# Nanobody variants against a putative gamma-glutamylcyclotransferase from Moorella

The starting design was a 126-residue nanobody (VHH) that sat against a putative gamma-glutamylcyclotransferase from Moorella, mainly through CDR2 and CDR3. All structures and binding outcomes here were computed, not measured.

Target sequence: MLKQEKIPIFVYGTLMSIHSNRMRSLGGDGPYLGVLHGYAIYQVAYDFPGIVPEPGGKVMGEVFYIPQQAFASLDRYEGVPDLYRREEAEVEMARGGTVRAQVYVWNGGPEGRKIPFSEQPWRPKV

Starting design: EVQLVESGGGVVQPGGSLRLSCAASGFTLGRDLLYWYRQAAGIERELIASIINEYRTNYVKSVKGRFTISRDNSENTMYLQMNSLRAEDTGLYYCAKRKVVVIPGTGRISLGNRYWGQGTLVTVSS

In silico complex, binder last:
């Protein structure tokens, strides 16, 4: 039986530790604060954000290390492949260094209000 | 012809329950974003619940814990189970959807216009 490995994932929205216990319920280690470069974050819907590629952009969020089998449930949660796609990107870790992490990227265009870095991390509207 | 038709409204005493239905015709609910709104006399419609899939639902504070949104794609119908009803829940309840359009050959999506039902009246009175 192969040894279970935990895979880094970067979360920036509803899955962040201040909004959800889901990452820890899936056996995740974290959170670890990080910044994703080359993407911008938008309020793409009433109750959730999305990121799209944008040169020079920054997204503040958290890295968790989760079991590989947890990705099936997260992909369902994120509506893959319709609403989001999952891809790898490099995350600058607040504790130093970089990590290649899985990230959920919005499959639509930049829609809704762009959230400047000074207002991040993302918070739901009240 | 594309329609959303609400049903299940009526008069109920405080503390009672109702189950609203939103039946789709002329299209399948599929992957669309689905919502319940309500409108009390003299105010604008307010979003009260949203559903993407069975794992991702959201509620405004005033109904969280009392209302449950769900969808049954085999019946092409969305539901709102309303428990512990209060006088302030009185209003016209609308279902709504937003089309998720897959752009051919790209793997990208676009969010279309919001479609509304005609509404079903809920009256909570002693």
């Amino acid at each position: 039986m192969l040894k279970q490995e935990k895979i880094p994932i970067f979360v920036y929205g509803t899955l962040m530790s201040i909004h959800s216990n889901r990452m820890r319920s899936l056996g995740g280690d974290g959170p670890y604060l990080g910044v994703l470069h080359g993407y911008a974050i938008y309020q793409v819907a009433y109750d959730f954000p999305g990121i799209v590629p944008e040169p020079g952009g920054k997204v503040m969020g958290e890295v968790f290390y989760i079991p590989q089998q947890a990705f099936a449930s997260l992909d369902r949660y994120e509506g893959v492949p319709d609403l989001y796609r999952r891809e790898e990107a490099e995350v600058e870790m607040a504790r130093g260094g970089t990590v290649r992490a899985q990230v959920y990227v919005w499959n639509g265009g930049p829609e809704g209000r762009k959230i400047p870095f000074s207002e991040q991390p993302w918070r739901p509207k009240v | 012809e594309v329609q959303l038709v609400e049903s299940g409204g009526g008069v109920v005493q405080p503390g009672g329950s109702l189950r609203l239905s939103c039946a789709a015709s002329g299209f399948t609910l599929g992957r669309d974003l689905l919502y319940w709104y309500r409108q009390a006399a003299g105010i604008e419609r307010e979003l009260i619940a949203s559903i993407i899939n069975e794992y991702r639902t959201n509620y405004v504070k005033s109904v969280k814990g009392r209302f449950t949104i769900s969808r049954d794609n085999s019946e092409n119908t969305m539901y709102l189970q309303m428990n512990s009803l209060r006088a302030e829940d009185t209003g016209l309840y609308y279902c709504a959807k937003r089309k998720v359009v897959v752009i051919p050959g790209t793997g990208r999506i676009s969010l279309g216009n919001r479609y509304w039902g005609q509404g079903t009246l809920v009256t909570v009175s002693s």

Residues are numbered sequentially along each chain, not by an antibody scheme. In CDR2, S50 and N58 hydrogen-bonded to target D47, I52 rested on target F48 and L83, and N53, Y55 and R56 met the target's helical stretch R76–E78. In CDR3, I109 lay among target D82, L83, W106 and N107, with V100 against target L83 and L111 against target W106. CDR1 reached target D82 and L83, and framework residue L47 touched target Y46.

1. The mutant bearing V102L and L111F was predicted to engage the target less tightly than the starting design. In CDR3, V102 had made no steady contact, while L111 had rested on target W106. The mutant could not be placed with confidence. A rigid ring may fit poorly beside the tryptophan, but the effects of the two changes could not be separated.

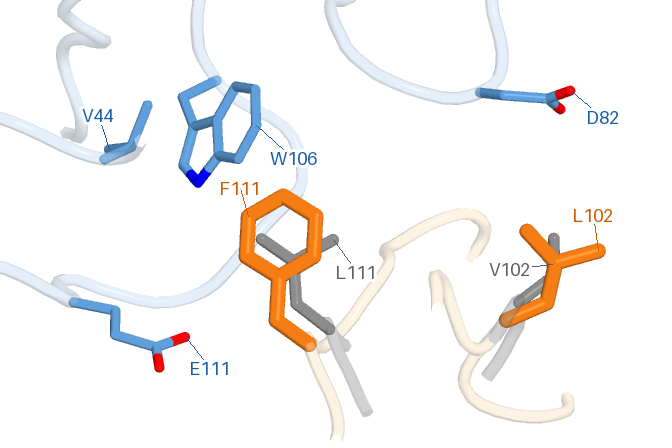
V102L and L111F with target V44, D82, W106 and E111, with old side chains in gray, new ones in orange and target residues in blue. Dashes in these pictures mark polar contacts in a single prediction; the discussion ignores those that don't recur across predictions.

2. Compared with the working design, still the starting sequence, the mutant carrying S50E and L111Y showed a loss of predicted affinity. S50 had hydrogen-bonded to target D47, and L111 had lain against target W106. No reliable pose emerged. Glutamate could repel the aspartate and tyrosine could crowd the tryptophan, so either change might have been responsible.

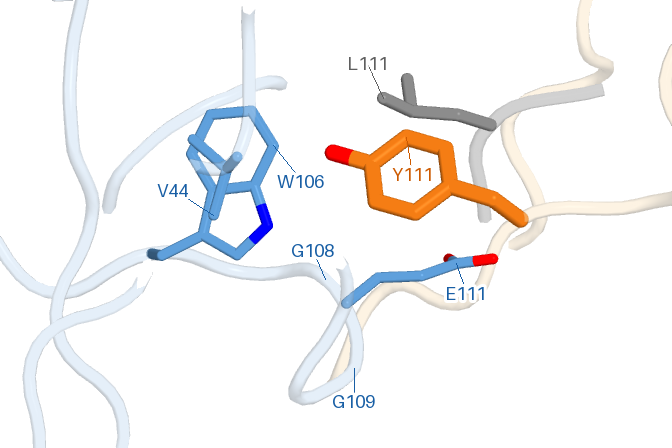
L111Y with target V44, W106, G108, G109 and E111.

3. Relative to the working design, I109Y made the modelled interaction weaker. Besides its side-chain packing, I109 had formed a backbone-to-backbone hydrogen bond with target N107. The mutant's placement was uncertain, but a long, flat tyrosine plausibly did not fit the space occupied by a compact, branched isoleucine.

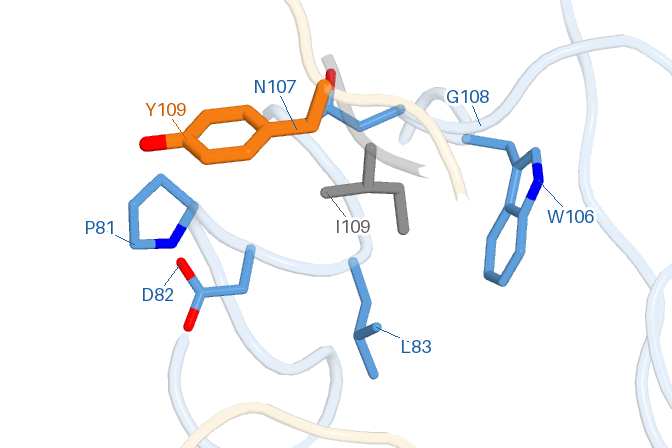
I109Y with target P81, D82, L83, W106, N107 and G108.

4. The next change was G107Q, and the predicted outcome was a decline in binding. This CDR3 glycine had only grazed target N107, and the mutant gave no dependable pose. Glycine allows backbone angles that other residues resist, so the cost may have been in loop shape.

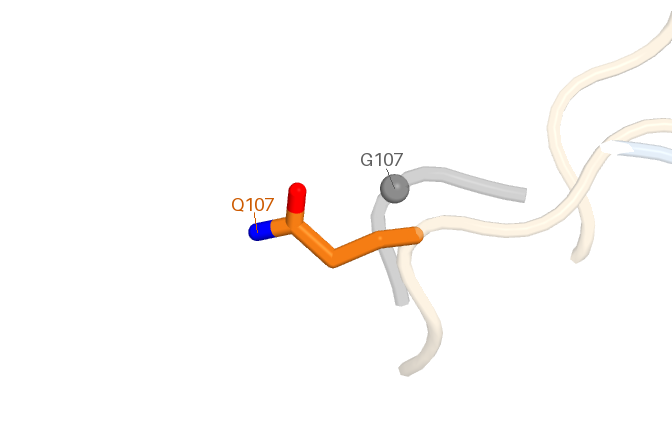
G107Q, with no target residue close enough to be drawn.

5. The computed affinity conferred by N53D trailed that of the working design. N53 in CDR2 had hydrogen-bonded to the backbone of target R76, and the aspartate's contacts could not be established. If the asparagine was donating to a carbonyl oxygen, a charged aspartate, similar in shape but with no hydrogen to donate, could not have replaced it.

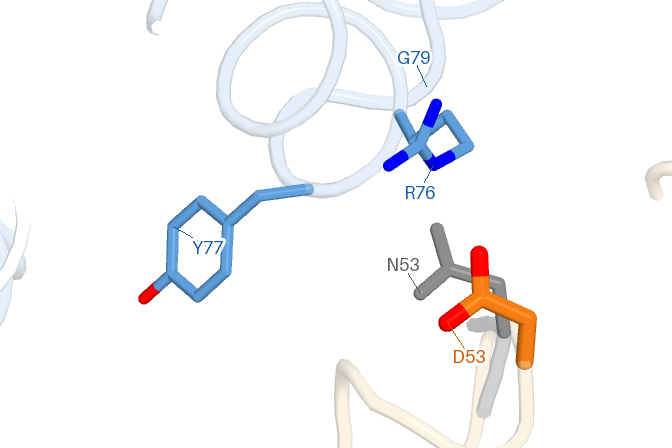
N53D laid onto the earlier design's pose, with target R76, Y77 and G79.

6. For Y55F, the predicted effect on binding was about neutral. This CDR2 position kept its backbone hydrogen bond to target R22 and its packing against target R76, though it no longer leaned on target Y77. The hydroxyl apparently contributed little. The working design retained tyrosine.

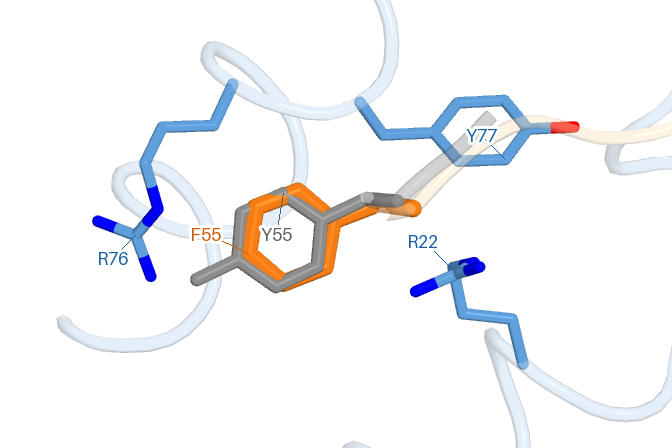
Y55F with target R22, R76 and Y77.

7. The mutant bearing N53T was predicted to hold the target more tightly than the working design. Threonine kept the hydrogen bond to the backbone of target R76, added one to the backbone of target Y77, and packed against that tyrosine. Elsewhere, binder G107 gained a backbone hydrogen bond to target N107, while binder I52 lost its contact with target L83. A short side chain offering both a hydroxyl and a methyl group seemed to suit this edge of the helix. N53T was carried forward.

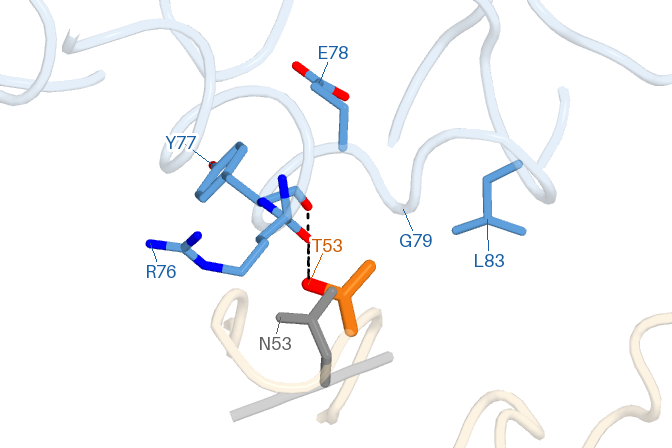
N53T with target R76, Y77, E78, G79 and L83.

8. Compared with the new working design, the mutant carrying R108G showed a large loss of predicted affinity. R108 in CDR3 had sat close to target R85, so removing its positive charge might have been expected to help. Instead, no convincing pose was found. Glycine may have loosened the loop right beside binder I109.

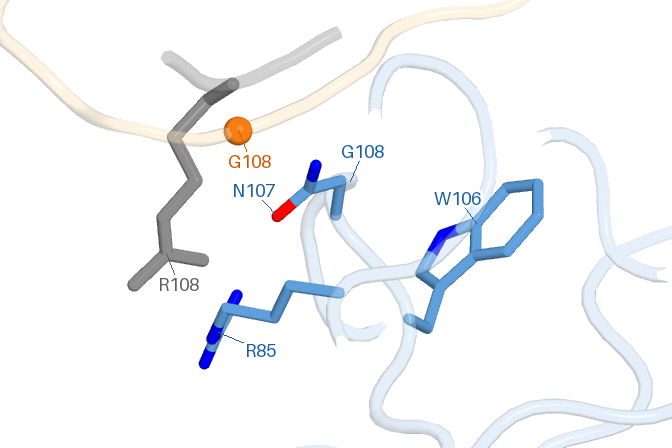
R108G laid onto the earlier design's pose, with target R85, W106, N107 and G108.

9. Relative to the working design, R114T made the modelled interaction stronger. Neither residue at this position, late in CDR3, touched the target steadily, so contacts did not explain the gain. An indirect effect through loop shape or overall charge was possible. R114T was kept.

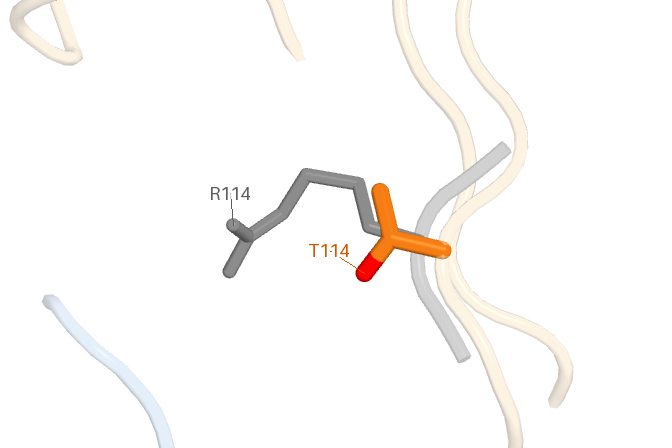
R114T, with no target residue near enough to be shown.

10. The change R31N was made in CDR1, and predicted binding declined. In the working design, R31 formed a salt bridge with target D82, whereas asparagine hardly reached that residue. The position appeared to need arginine's length, its positive charge or both.

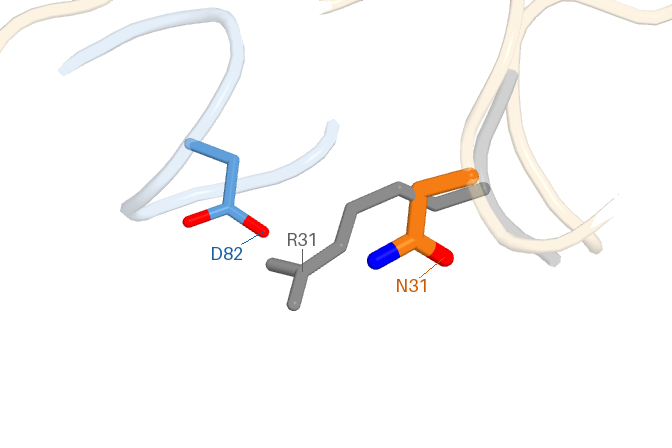
R31N with target D82.

11. The computed affinity conferred by K99P exceeded that of the working design. Neither lysine nor proline made a lasting contact with the target. Proline restricts the backbone and may have helped hold CDR3 in its bound shape, although the contacts offered no evidence for this. K99P joined the working design.

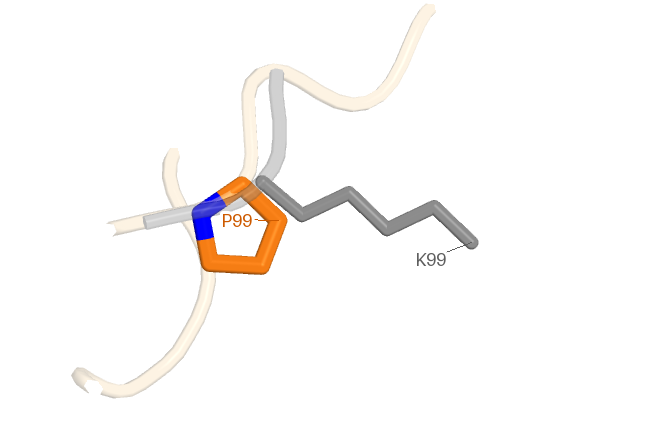
K99P, with no target residue within drawing distance.

12. For I109F, the predicted verdict was strongly unfavorable. Phenylalanine kept the isoleucine's packing partners and added target G108, but its backbone hydrogen bond moved from target N107 to target G109. Binder G107 lost its bond to target N107, and binder L47 and V100 came away from target Y46 and L83, respectively, although binder R56 gained contact with target F48. The larger ring seemed to push the loop out of register, at a cost the extra packing did not repay.

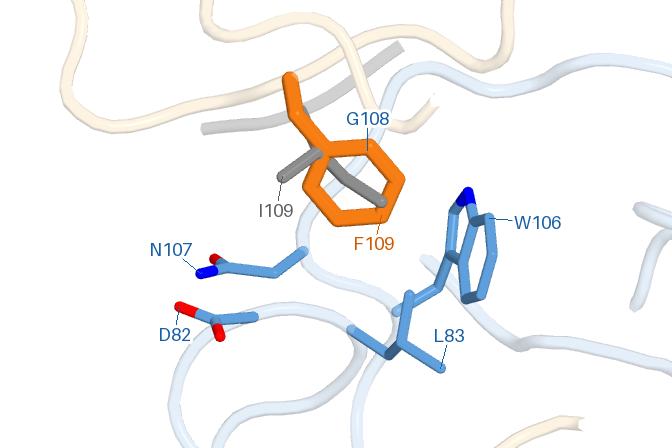
I109F with target D82, L83, W106, N107 and G108.

13. The mutant bearing Y55W was predicted to engage the target about as tightly as the working design. Tryptophan lay against target R76 just as tyrosine had, and its larger ring found no new partner. The change was not adopted.

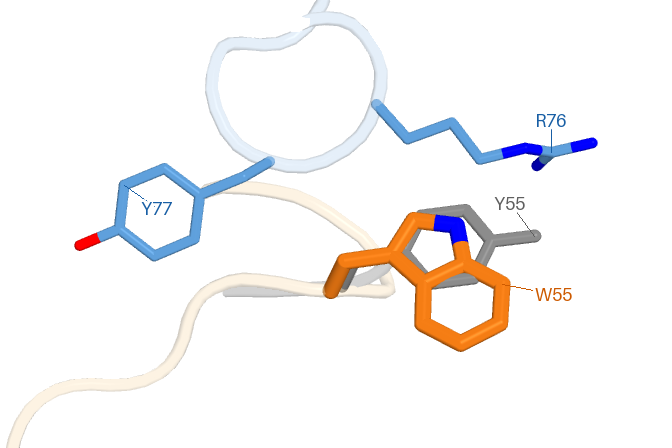
Y55W with target R76 and Y77.

14. Compared with the working design, the mutant carrying I109L showed a loss of computed affinity. Leucine preserved the backbone bond to target N107 and the packing against target L83, W106 and N107, but lost contact with target D82. Since the two side chains are isomers, the fit probably depended on where the chain branched.

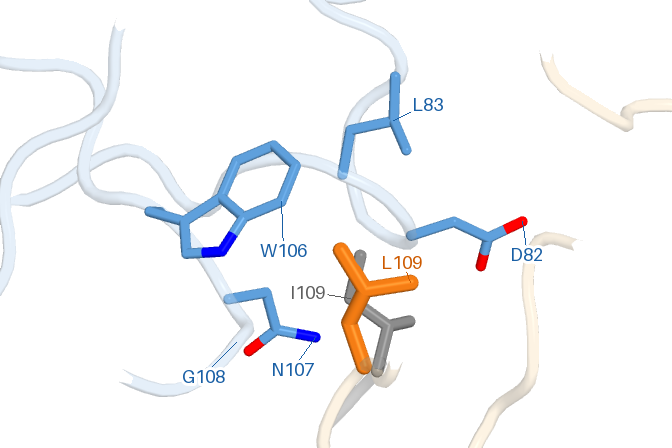
I109L with target D82, L83, W106, N107 and G108.

15. Together, N58E and V102R made the predicted interaction stronger than that of the working design. In CDR2, position 58 traded a hydrogen bond to target D47 for one to target Y77. In CDR3, where valine had made no steady contact, R102 formed a salt bridge with target D82. Both longer side chains reached new partners, but neither change was tried alone, so the credit could not be divided. Both were carried forward.

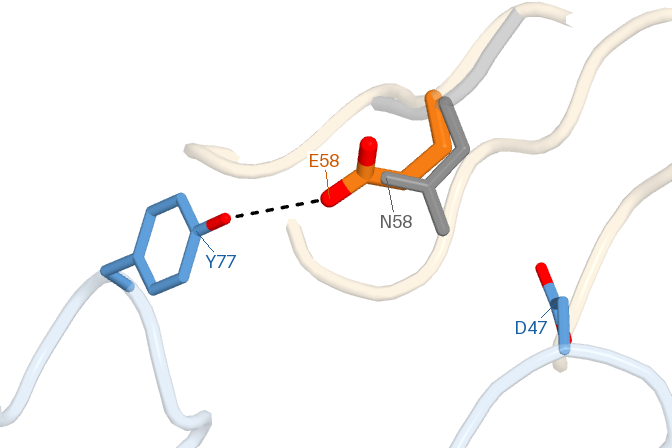
N58E with target D47 and Y77.

16. The next change was R108D, and the modelled outcome was a decline. In this working design, R108 lay against target N107 while remaining near the like charge of target R85. Aspartate formed no salt bridge with that arginine and only brushed target N107, to which binder G107 also lost its backbone bond. Packing and loop geometry apparently mattered more here than matching charges.

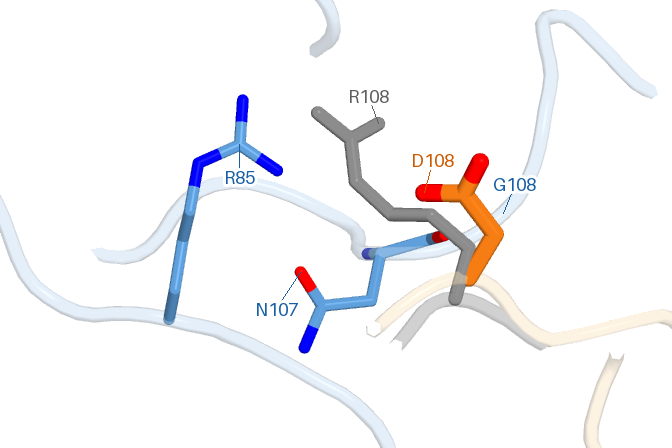
R108D with target R85, N107 and G108.

17. The predicted affinity conferred by Y55F, now tried in the updated background, roughly equalled that of the working design. Both rings rested on target R76, again suggesting that this contact did not need the hydroxyl. Tyrosine stayed.

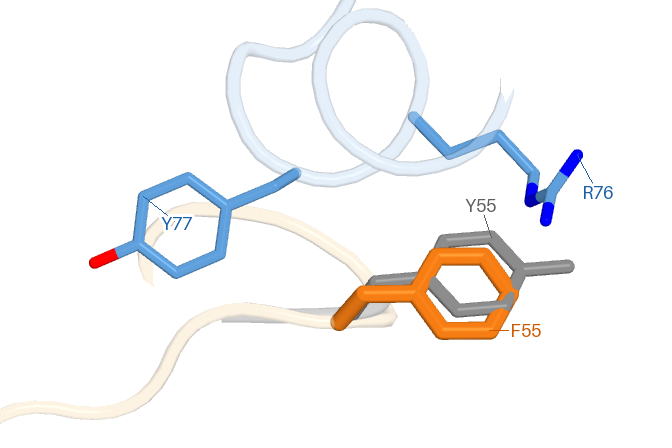
Y55F with target R76 and Y77.

18. For R108G, also repeated in the updated background, the computed verdict was unfavorable. Glycine scarcely touched target N107, where arginine had packed, and the backbone bond from binder G107 to that residue disappeared. Aspartate had caused the same losses, which pointed to the missing arginine side chain more than to glycine's flexibility alone.

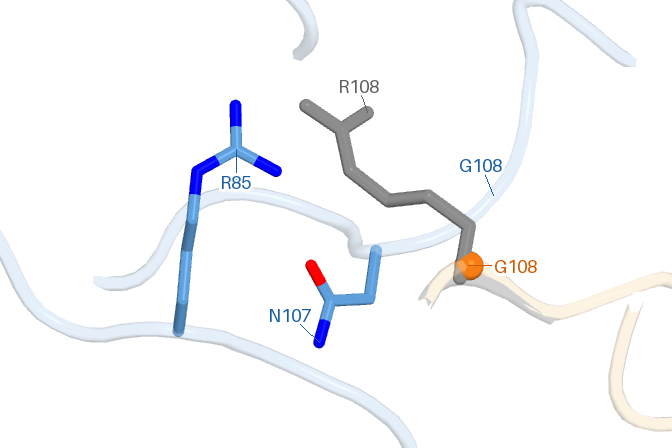
R108G with target R85, N107 and G108.

The best design overall was mutant 15, which carried N53T, N58E, K99P, V102R and R114T. It was predicted to bind far better than the starting design, and its interface was modelled with moderate confidence.

Final design: EVQLVESGGGVVQPGGSLRLSCAASGFTLGRDLLYWYRQAAGIERELIASIITEYRTEYVKSVKGRFTISRDNSENTMYLQMNSLRAEDTGLYYCAKRPVVRIPGTGRISLGNTYWGQGTLVTVSS

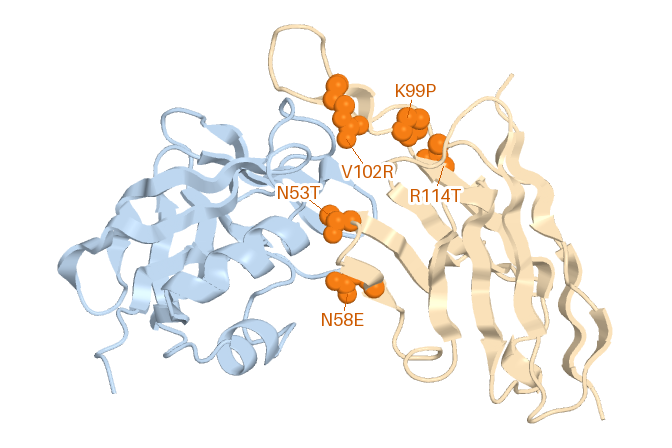
The whole final complex, with the target in pale blue, the binder in pale orange and the side chains that differ from the start as orange spheres.

Against this target, the predictions favored a closely fitted CDR3 on the surface formed by target D82, L83, W106 and N107. Binder position 109 did best with isoleucine, ahead of leucine and both aromatic residues tried. Beside it, the preferred residues were glycine at 107 and arginine at 108, which appeared to support the backbone contact with target N107 despite the nearby positive charge. Binder V100 and L111 supplied aliphatic packing, and aromatic residues at 111 fared worse, though only in paired changes. Target D82 was best served by long, positive side chains at binder positions 31 and 102, the latter supported only together with N58E.

In CDR2, the predictions favored threonine at 53, bonding to the backbone of target R76 and Y77. Around it, binder S50 bonded to target D47, binder R56 paired with target E78, and binder E58 bonded to target Y77. Binder position 55 accepted tyrosine, phenylalanine or tryptophan about equally, while P99 and T114 were favored without steady target contact. The changes predicted to be worth avoiding were extra bulk or altered branching at binder position 109, glutamine at 107, loss of arginine at 31 or 108, and an acidic side chain at 53 or, less certainly, at 50.